# Shaping a minibinder for a hemin transporter ATPase

The target is the ATPase component of an ABC-type hemin transport system from Actinomycetes, or possibly one domain of it.

Target sequence: MTPPNNQTVLSARDVDVVLGGRTIIAGMNVEFRPGEMTALVGPNGAGKSTLFSVLSGDQPATSGEVTLDGRDVRSYKAKELATRRAVLPQDHIVRFSYAVEEVVELARLAHTTSPDEDKVIINDALTAAEMVAFRRRDVQTLSGGEMARVAFARVLAQTTPVVFLDEPTAALDLRHQELVMGQARALRDAGATVIVVVHDLNLAAAYADRIVMMAAGRLVADGRPDDVLTSQRVSEVYRQAVIVTKHPTRGTCLVLPTDAA

The binder is a helical miniprotein of 78 residues.

Starting sequence: MTEEDVRILRIIAKRLSEKDPSETEEVVERLLEEFGLMTAEAREEVLEAAEIYSFGGFPASLVNGFIRLAKASEELSQ

Modelled complex:
Amino acid sequence: MTPPNNQTVLSARDVDVVLGGRTIIAGMNVEFRPGEMTALVGPNGAGKSTLFSVLSGDQPATSGEVTLDGRDVRSYKAKELATRRAVLPQDHIVRFSYAVEEVVELARLAHTTSPDEDKVIINDALTAAEMVAFRRRDVQTLSGGEMARVAFARVLAQTTPVVFLDEPTAALDLRHQELVMGQARALRDAGATVIVVVHDLNLAAAYADRIVMMAAGRLVADGRPDDVLTSQRVSEVYRQAVIVTKHPTRGTCLVLPTDAA
Amino acid sequence: MTEEDVRILRIIAKRLSEKDPSETEEVVERLLEEFGLMTAEAREEVLEAAEIYSFGGFPASLVNGFIRLAKASEELSQ
């Protein structure tokens, strides 16, 4: 008998994506569940960002089916989709001027919650991203790392049951990388479905319940970090000799590059 | 942003929001017929609306609809 936590909230079935005559995603089959944090990993060019855009409803699949809560993800009206999933994009370029708190407040645009309720949500998001001190600052004056944390706060303030984080740690130092991954895990602990693209396999192992590894537009492995992150698989997929050991205090997989044998 | 600009943006947002994302280009074409050429200032406000909806977490079809409308209006003005 399957436990209730195995219910699918988001799925891709037989999905292909062809862009500019090139196959980017080929035969993708993957499902995601509430209260689960999945790290999506793989070499550059594996199709990870394209898969995110298809799963989030931002881009159509060429063929196959993507469903959110049992419905075609592309069938939702724009406002409905904005309340059901949040996307942290890879780029955080801002064309116009906003105070930090205004960017985070805009995450509430699709919701019908009261202004008082929204104020709490916005303040909590700024606190979680350590941006309260910057709340009145013009976002165009921020460093890339500061802007990345504002963008993350905006995602938190959207309060959706499904969260996509595309390389959320790329612009961040060590402390803020750990902060962001910890907050993503907190969303999972609160029942959200969290899907995160990370290049750092050790962050994936430390924080995610599950790793989905892609290469050349295909799913290569899907499972617990210990089952996916083997020396043989990582070495072959990334074309780099590695060893896999245990983090001495976390107990999670620790993937280290090594010299070729 | 003037009151007229706000009214126009609301009409655009409503029409883009009411359509299946796959129909966005048809909606943009109809909006161009209705609103015609926009001033450079109005085009900037449409682009700002795109950014606002992006921060609101709205799907790319809506955000790109605003961007396409502003770009097509600019091309018509040349």

The site on the target includes a helix-and-loop stretch from R74 to A82, a loop carrying F96 and Y98, and a helical surface around L106 and L109. Charged D58, R85 and R154 also take part. All structures and binding outcomes here are computed rather than measured, and may be mistaken.

## Helix 2 and the turn between helices 3 and 4

What happens when the binder takes P21V in helix 2 and E48R in helix 3, where the old residues rest against target R74 and F96, respectively? Predicted binding is stronger, and both replacements enter the running best. R48 still lies on F96, while V21 adds backbone hydrogen bonds to target R74 and Y76. Binder K19 and S22 gain backbone bonds too. Valine has the amide hydrogen that proline lacks, which may help, though neither replacement is tested alone.

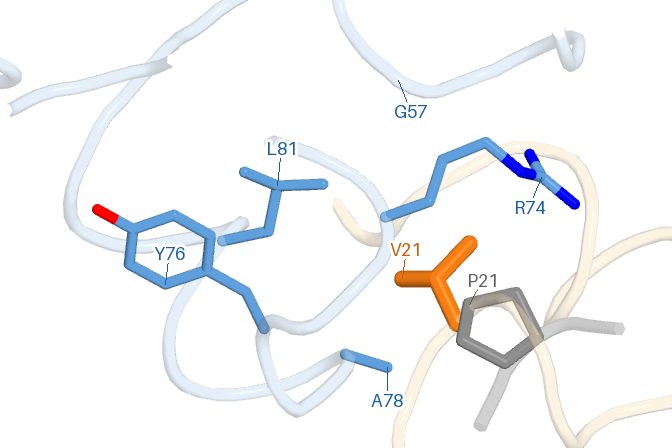
P21V near target R74, Y76 and A78, with the old side chain gray, the new one orange and target residues blue. The close-ups each come from a single predicted structure, whose polar contacts are dashed; only those that persist from model to model count as bonds in the text.

Binder A60, in helix 4, touches target D58 and bonds to it through the backbone, so what does A60G do? It is predicted to weaken binding. The hydrogen bond survives but the packing goes, and glycine may also loosen the helix.

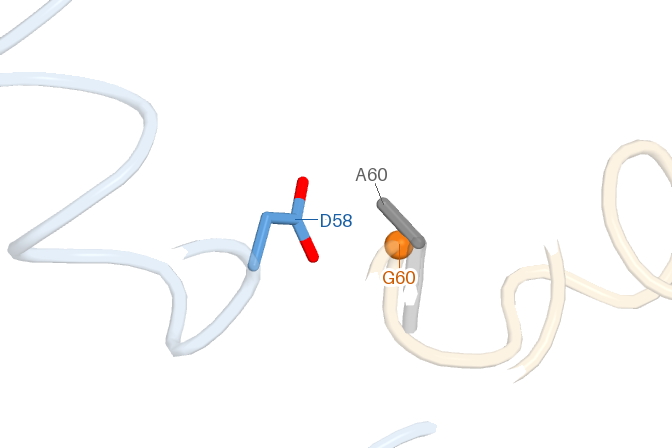
A60G beside target D58.

How do G56S and F58L fare, given that G56 ends helix 3 grazing target L106 and its neighbours, and loop residue F58 nestles among target A78, K79, A82, L109 and A110? The modelled interface deteriorates sharply. S56 bonds to the L106 backbone and touches L109, but L58 keeps only A78. Leucine probably cannot span the patch as the ring does, and serine may crowd the turn.

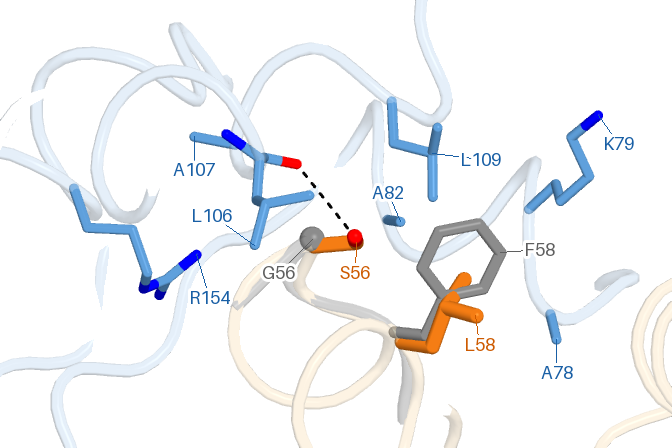
G56S and F58L among target A78, A82, L106 and L109.

What if F58L, removing that same ring, comes with D20Q, at a loop residue lying against target S75? Predicted binding is weaker. Q20 bonds to the S75 backbone and reaches target Y76, whereas L58 only skims its patch. The missing ring is again a plausible cause, although the pairing leaves this open.

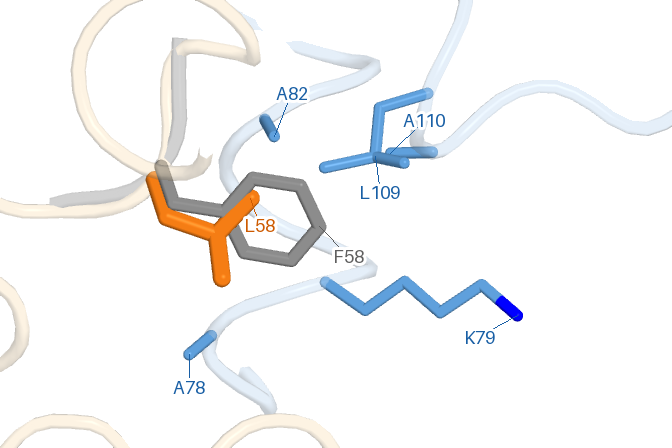
F58L facing target A78, K79, A82, L109 and A110.

## The loop after helix 1 and the face of helix 3

How does D20P alone, at the aspartate next to target S75, affect the complex? It is predicted to stabilize it, and is carried forward. P20 stays against S75, while binder V21 gains contact with target A78 and binder S22 adds a bond to the target R74 backbone. Proline may hold the loop in a shape that suits its neighbours.

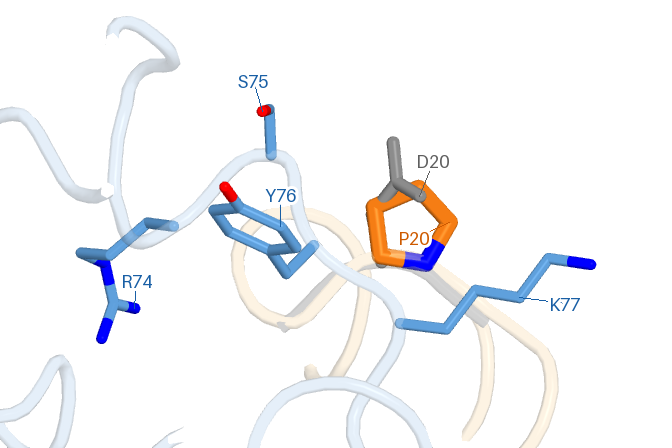
D20P alongside target R74, S75, Y76 and K77.

Does R48K matter, where the arginine lies on target F96? The replacement is predicted to be tolerated, with no clear gain, so R48 stays. Lysine meets the same ring, probably because both residues offer a long hydrocarbon stem.

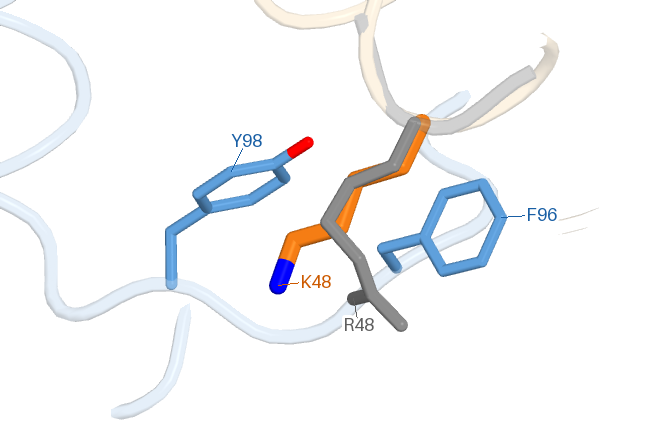
R48K near target F96 and Y98.

What about reversing a charge with K19E, in a loop residue whose backbone pairs with that of target A78? Predicted binding is about the same, and the running best is unchanged. E19 keeps the backbone bond, suggesting that charge matters little here.

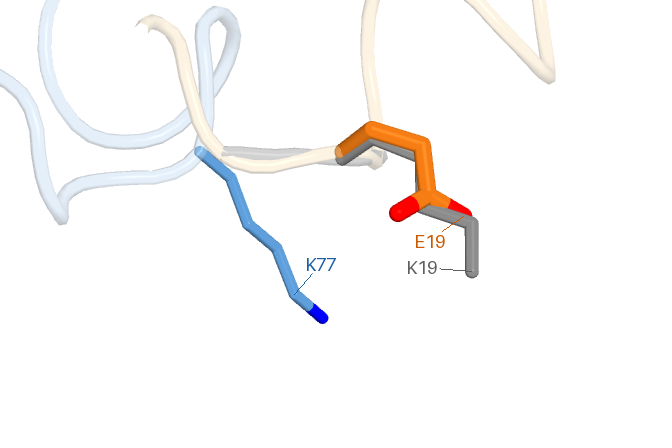
K19E beside target K77.

What comes of R48Y and G56F, which put rings in place of the arginine on target F96 and the glycine near target L106? The pair is predicted to be severely damaging. Y48 touches target F96 and Y98. F56 meets target L109, but binder Y53 and F58 both lose that leucine. Despite some new contacts elsewhere, the likely problem is that bulk at position 56 displaces its neighbours.

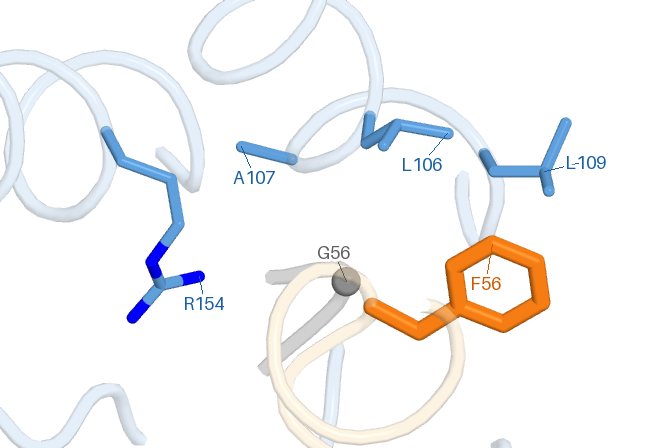
G56F among target L106, A107, L109 and R154.

How does the binder respond to P20L and Y53M, replacing the proline on target S75 and the helix 3 tyrosine on target L109? This step is predicted to weaken binding. L20 shifts to target K77, binder V21 loses its backbone bond to target R74, and M53 hardly reaches L109. A looser loop, the loss of aromatic packing or both could be responsible.

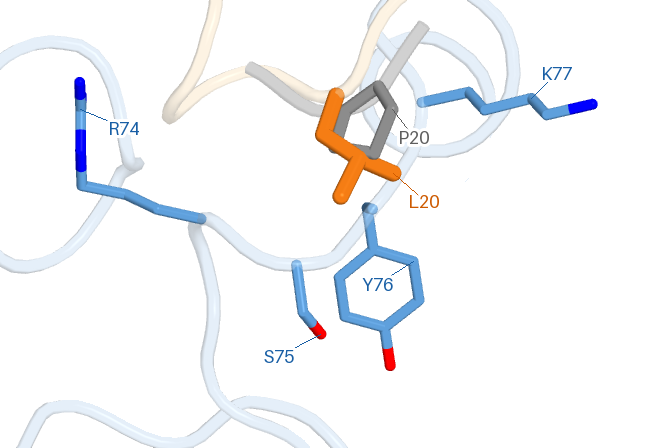
P20L alongside target R74, S75, Y76 and K77.

What does K19W do at the lysine that shares a backbone bond with target A78? It is predicted to destabilize the complex. W19 loses that bond and only brushes target Y76, K77 and A78. The bulky indole may keep the backbones from approaching closely.

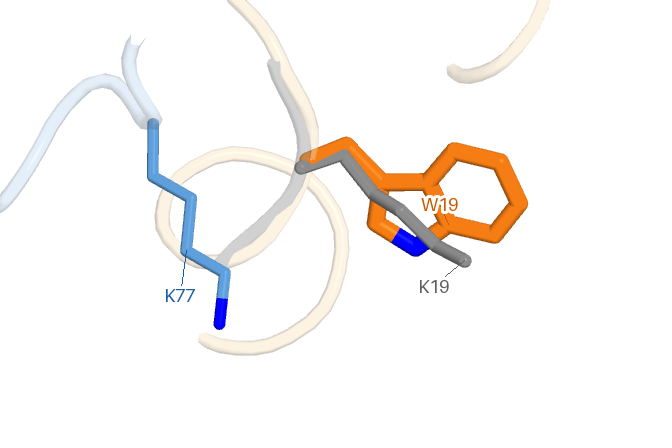
K19W next to target K77.

And E18P, at a helix 1 glutamate with only glancing contact to target K77? Predicted binding is much weaker. P18 makes just as little contact, but binder V21 and L62 both come away from target A78. Proline probably distorts the end of the helix and shifts the segment that follows.

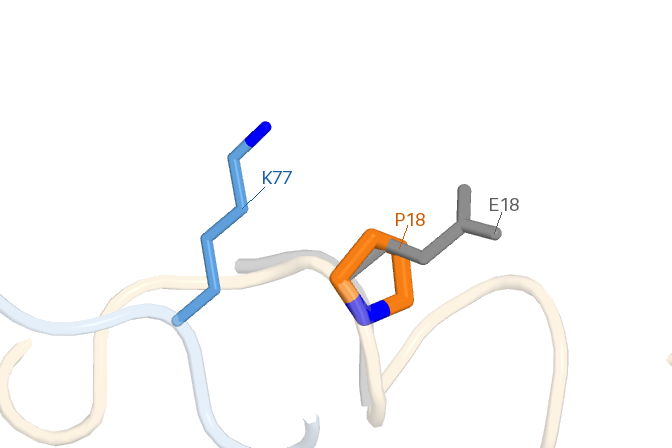
E18P near target K77.

Binder V21 bonds to the backbones of target R74 and Y76 and leans on R74 and A78, so how does V21E fare? The modelled interface deteriorates. E21 forms a salt bridge with R74, but the valine's backbone bonds vanish, as do those from binder S17 and K19. The charge pair apparently cannot make up for that network.

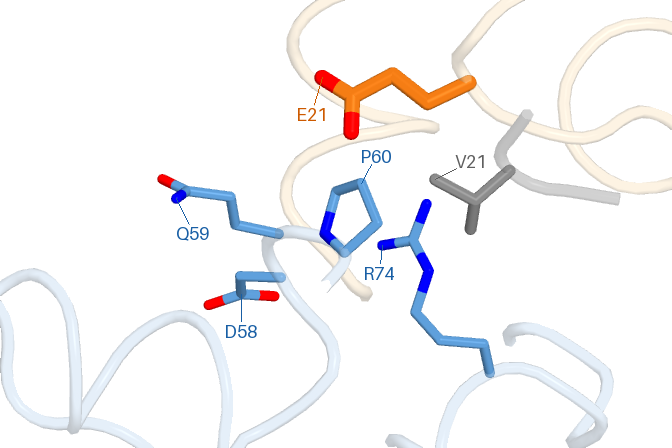
V21E near target D58, Q59, P60 and R74, with the old binder laid onto the new pose.

What follows from K19A, which shortens the residue paired with the backbone of target A78? It is predicted to strengthen binding and joins the running best. A19 makes the same bond, so the contacts do not explain the gain. A small side chain may simply fit this loop more easily than lysine, glutamate or tryptophan.

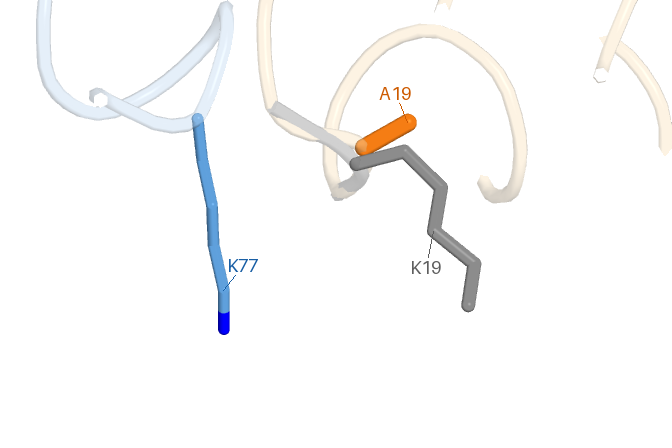
K19A beside target K77.

## Helix 3 and the loop that follows it

What is the effect of G57E, at a binder loop glycine whose backbone bonds to target R85? It is predicted to destabilize the complex greatly. E57 keeps that bond, touches target V87 and Q158, and forms a salt bridge with target R154, while binder V21 loses contact with target A78. The turn may need glycine's backbone freedom, or burying a carboxylate may cost more than the new contacts return.

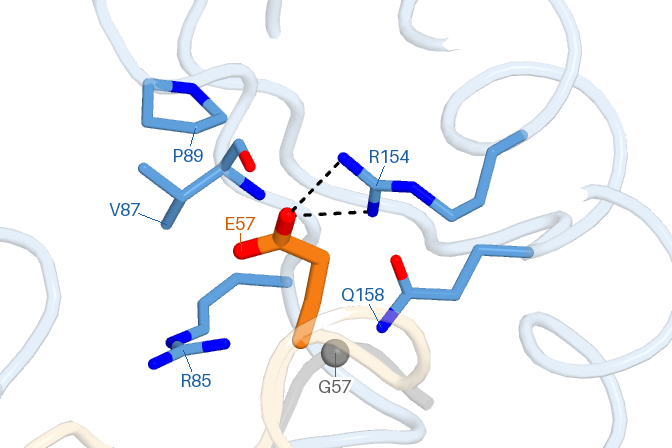
G57E among target R85, V87, R154 and Q158.

Does R48W, exchanging the arginine on target F96 for an aromatic residue, make a difference? Predicted binding is essentially unchanged, and R48 is retained. W48 also rests on F96, while binder V21 and I52 pick up target L81 and Y98, respectively. Position 48 seems to accept quite different long side chains.

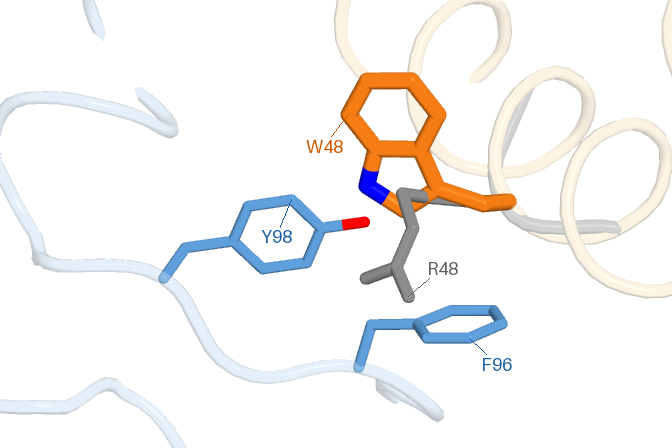
R48W near target F96 and Y98.

What happens with E18D and F58V, shortening both the glutamate that grazes target K77 and the ring that bridges target A78 and L109? Together they are predicted to be damaging. D18 remains peripheral, V58 holds only A78, and binder S17 and A19 lose their backbone bonds to the target. Valine is probably too small for the patch, though aspartate may also unsettle helix 1.

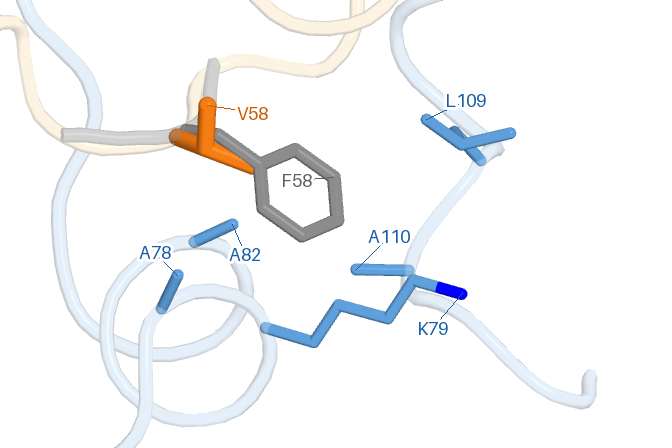
F58V facing target A78, K79, A82, L109 and A110.

How does P59W turn out, where the loop proline sits against target A78 and L81? It is predicted to weaken binding substantially. W59 gives up both contacts and merely skims target D58 and R85. The compact proline probably both fits this spot and shapes the turn.

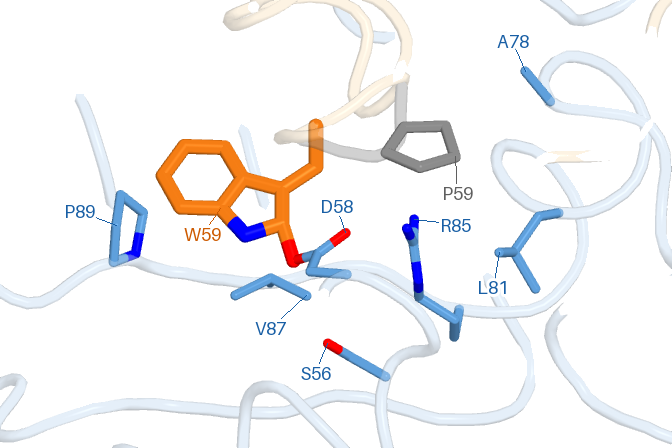
P59W amid target D58, A78, L81 and R85.

What of E44Q and R48P, at two helix 3 residues that both touch target F96 in the running best? Predicted binding is weaker. P48 still meets F96, but Q44 has no lasting contact with the target. Proline may disturb the helix, although its effect cannot be separated from that of E44Q.

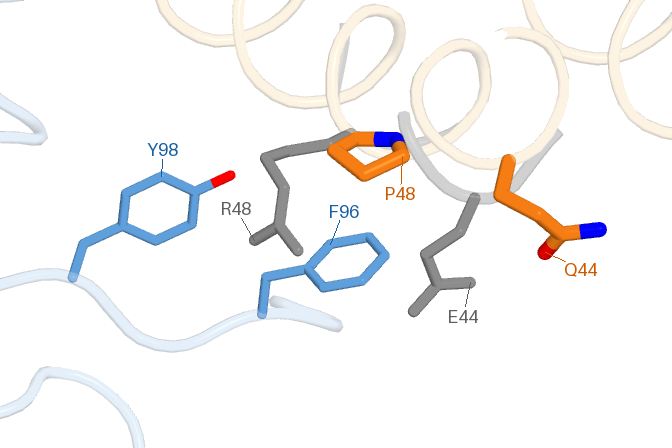
E44Q and R48P near target F96 and Y98.

## The whole interface

The best design overall carries K19A, D20P, P21V and E48R. Its predicted binding is much stronger than that of the start, and its interface is modelled with confidence.

Final sequence: MTEEDVRILRIIAKRLSEAPVSETEEVVERLLEEFGLMTAEAREEVLRAAEIYSFGGFPASLVNGFIRLAKASEELSQ

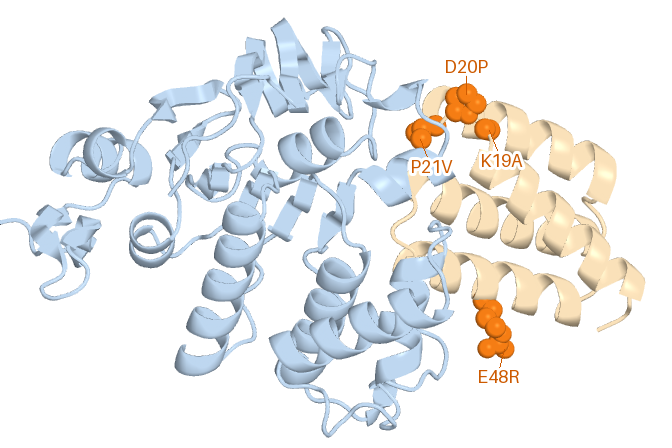
The final complex, with the target pale blue, the binder pale orange and side chains that differ from the start as orange spheres.

What does this target want from a binder? The predictions favor backbone pairing between binder residues 17 to 22 and target R74 to K79, best served by a small A19, a rigid P20 and a nonpolar V21. They also favor a compact turn with glycines at binder positions 56 and 57, an aromatic F58 bridging target A78 and L109, P59 against target L81, and A60 against target D58.

Along helix 3, binder E51 hydrogen-bonds to the target loop around F96, while I52, Y53 and F55 cover the nonpolar surface around target L106 and L109. Of these four, only Y53 is varied, so their roles rest mainly on the modelled contacts. Binder position 48 does about equally well with arginine, lysine or tryptophan.

The predictions argue against proline at helical positions 18 and probably 48, tryptophan at 19 or 59, glycine at 60 and, on the evidence of paired replacements, a larger residue at 56 or a smaller one at 58. They also disfavor glutamate at 21 or 57, even though each forms a new salt bridge.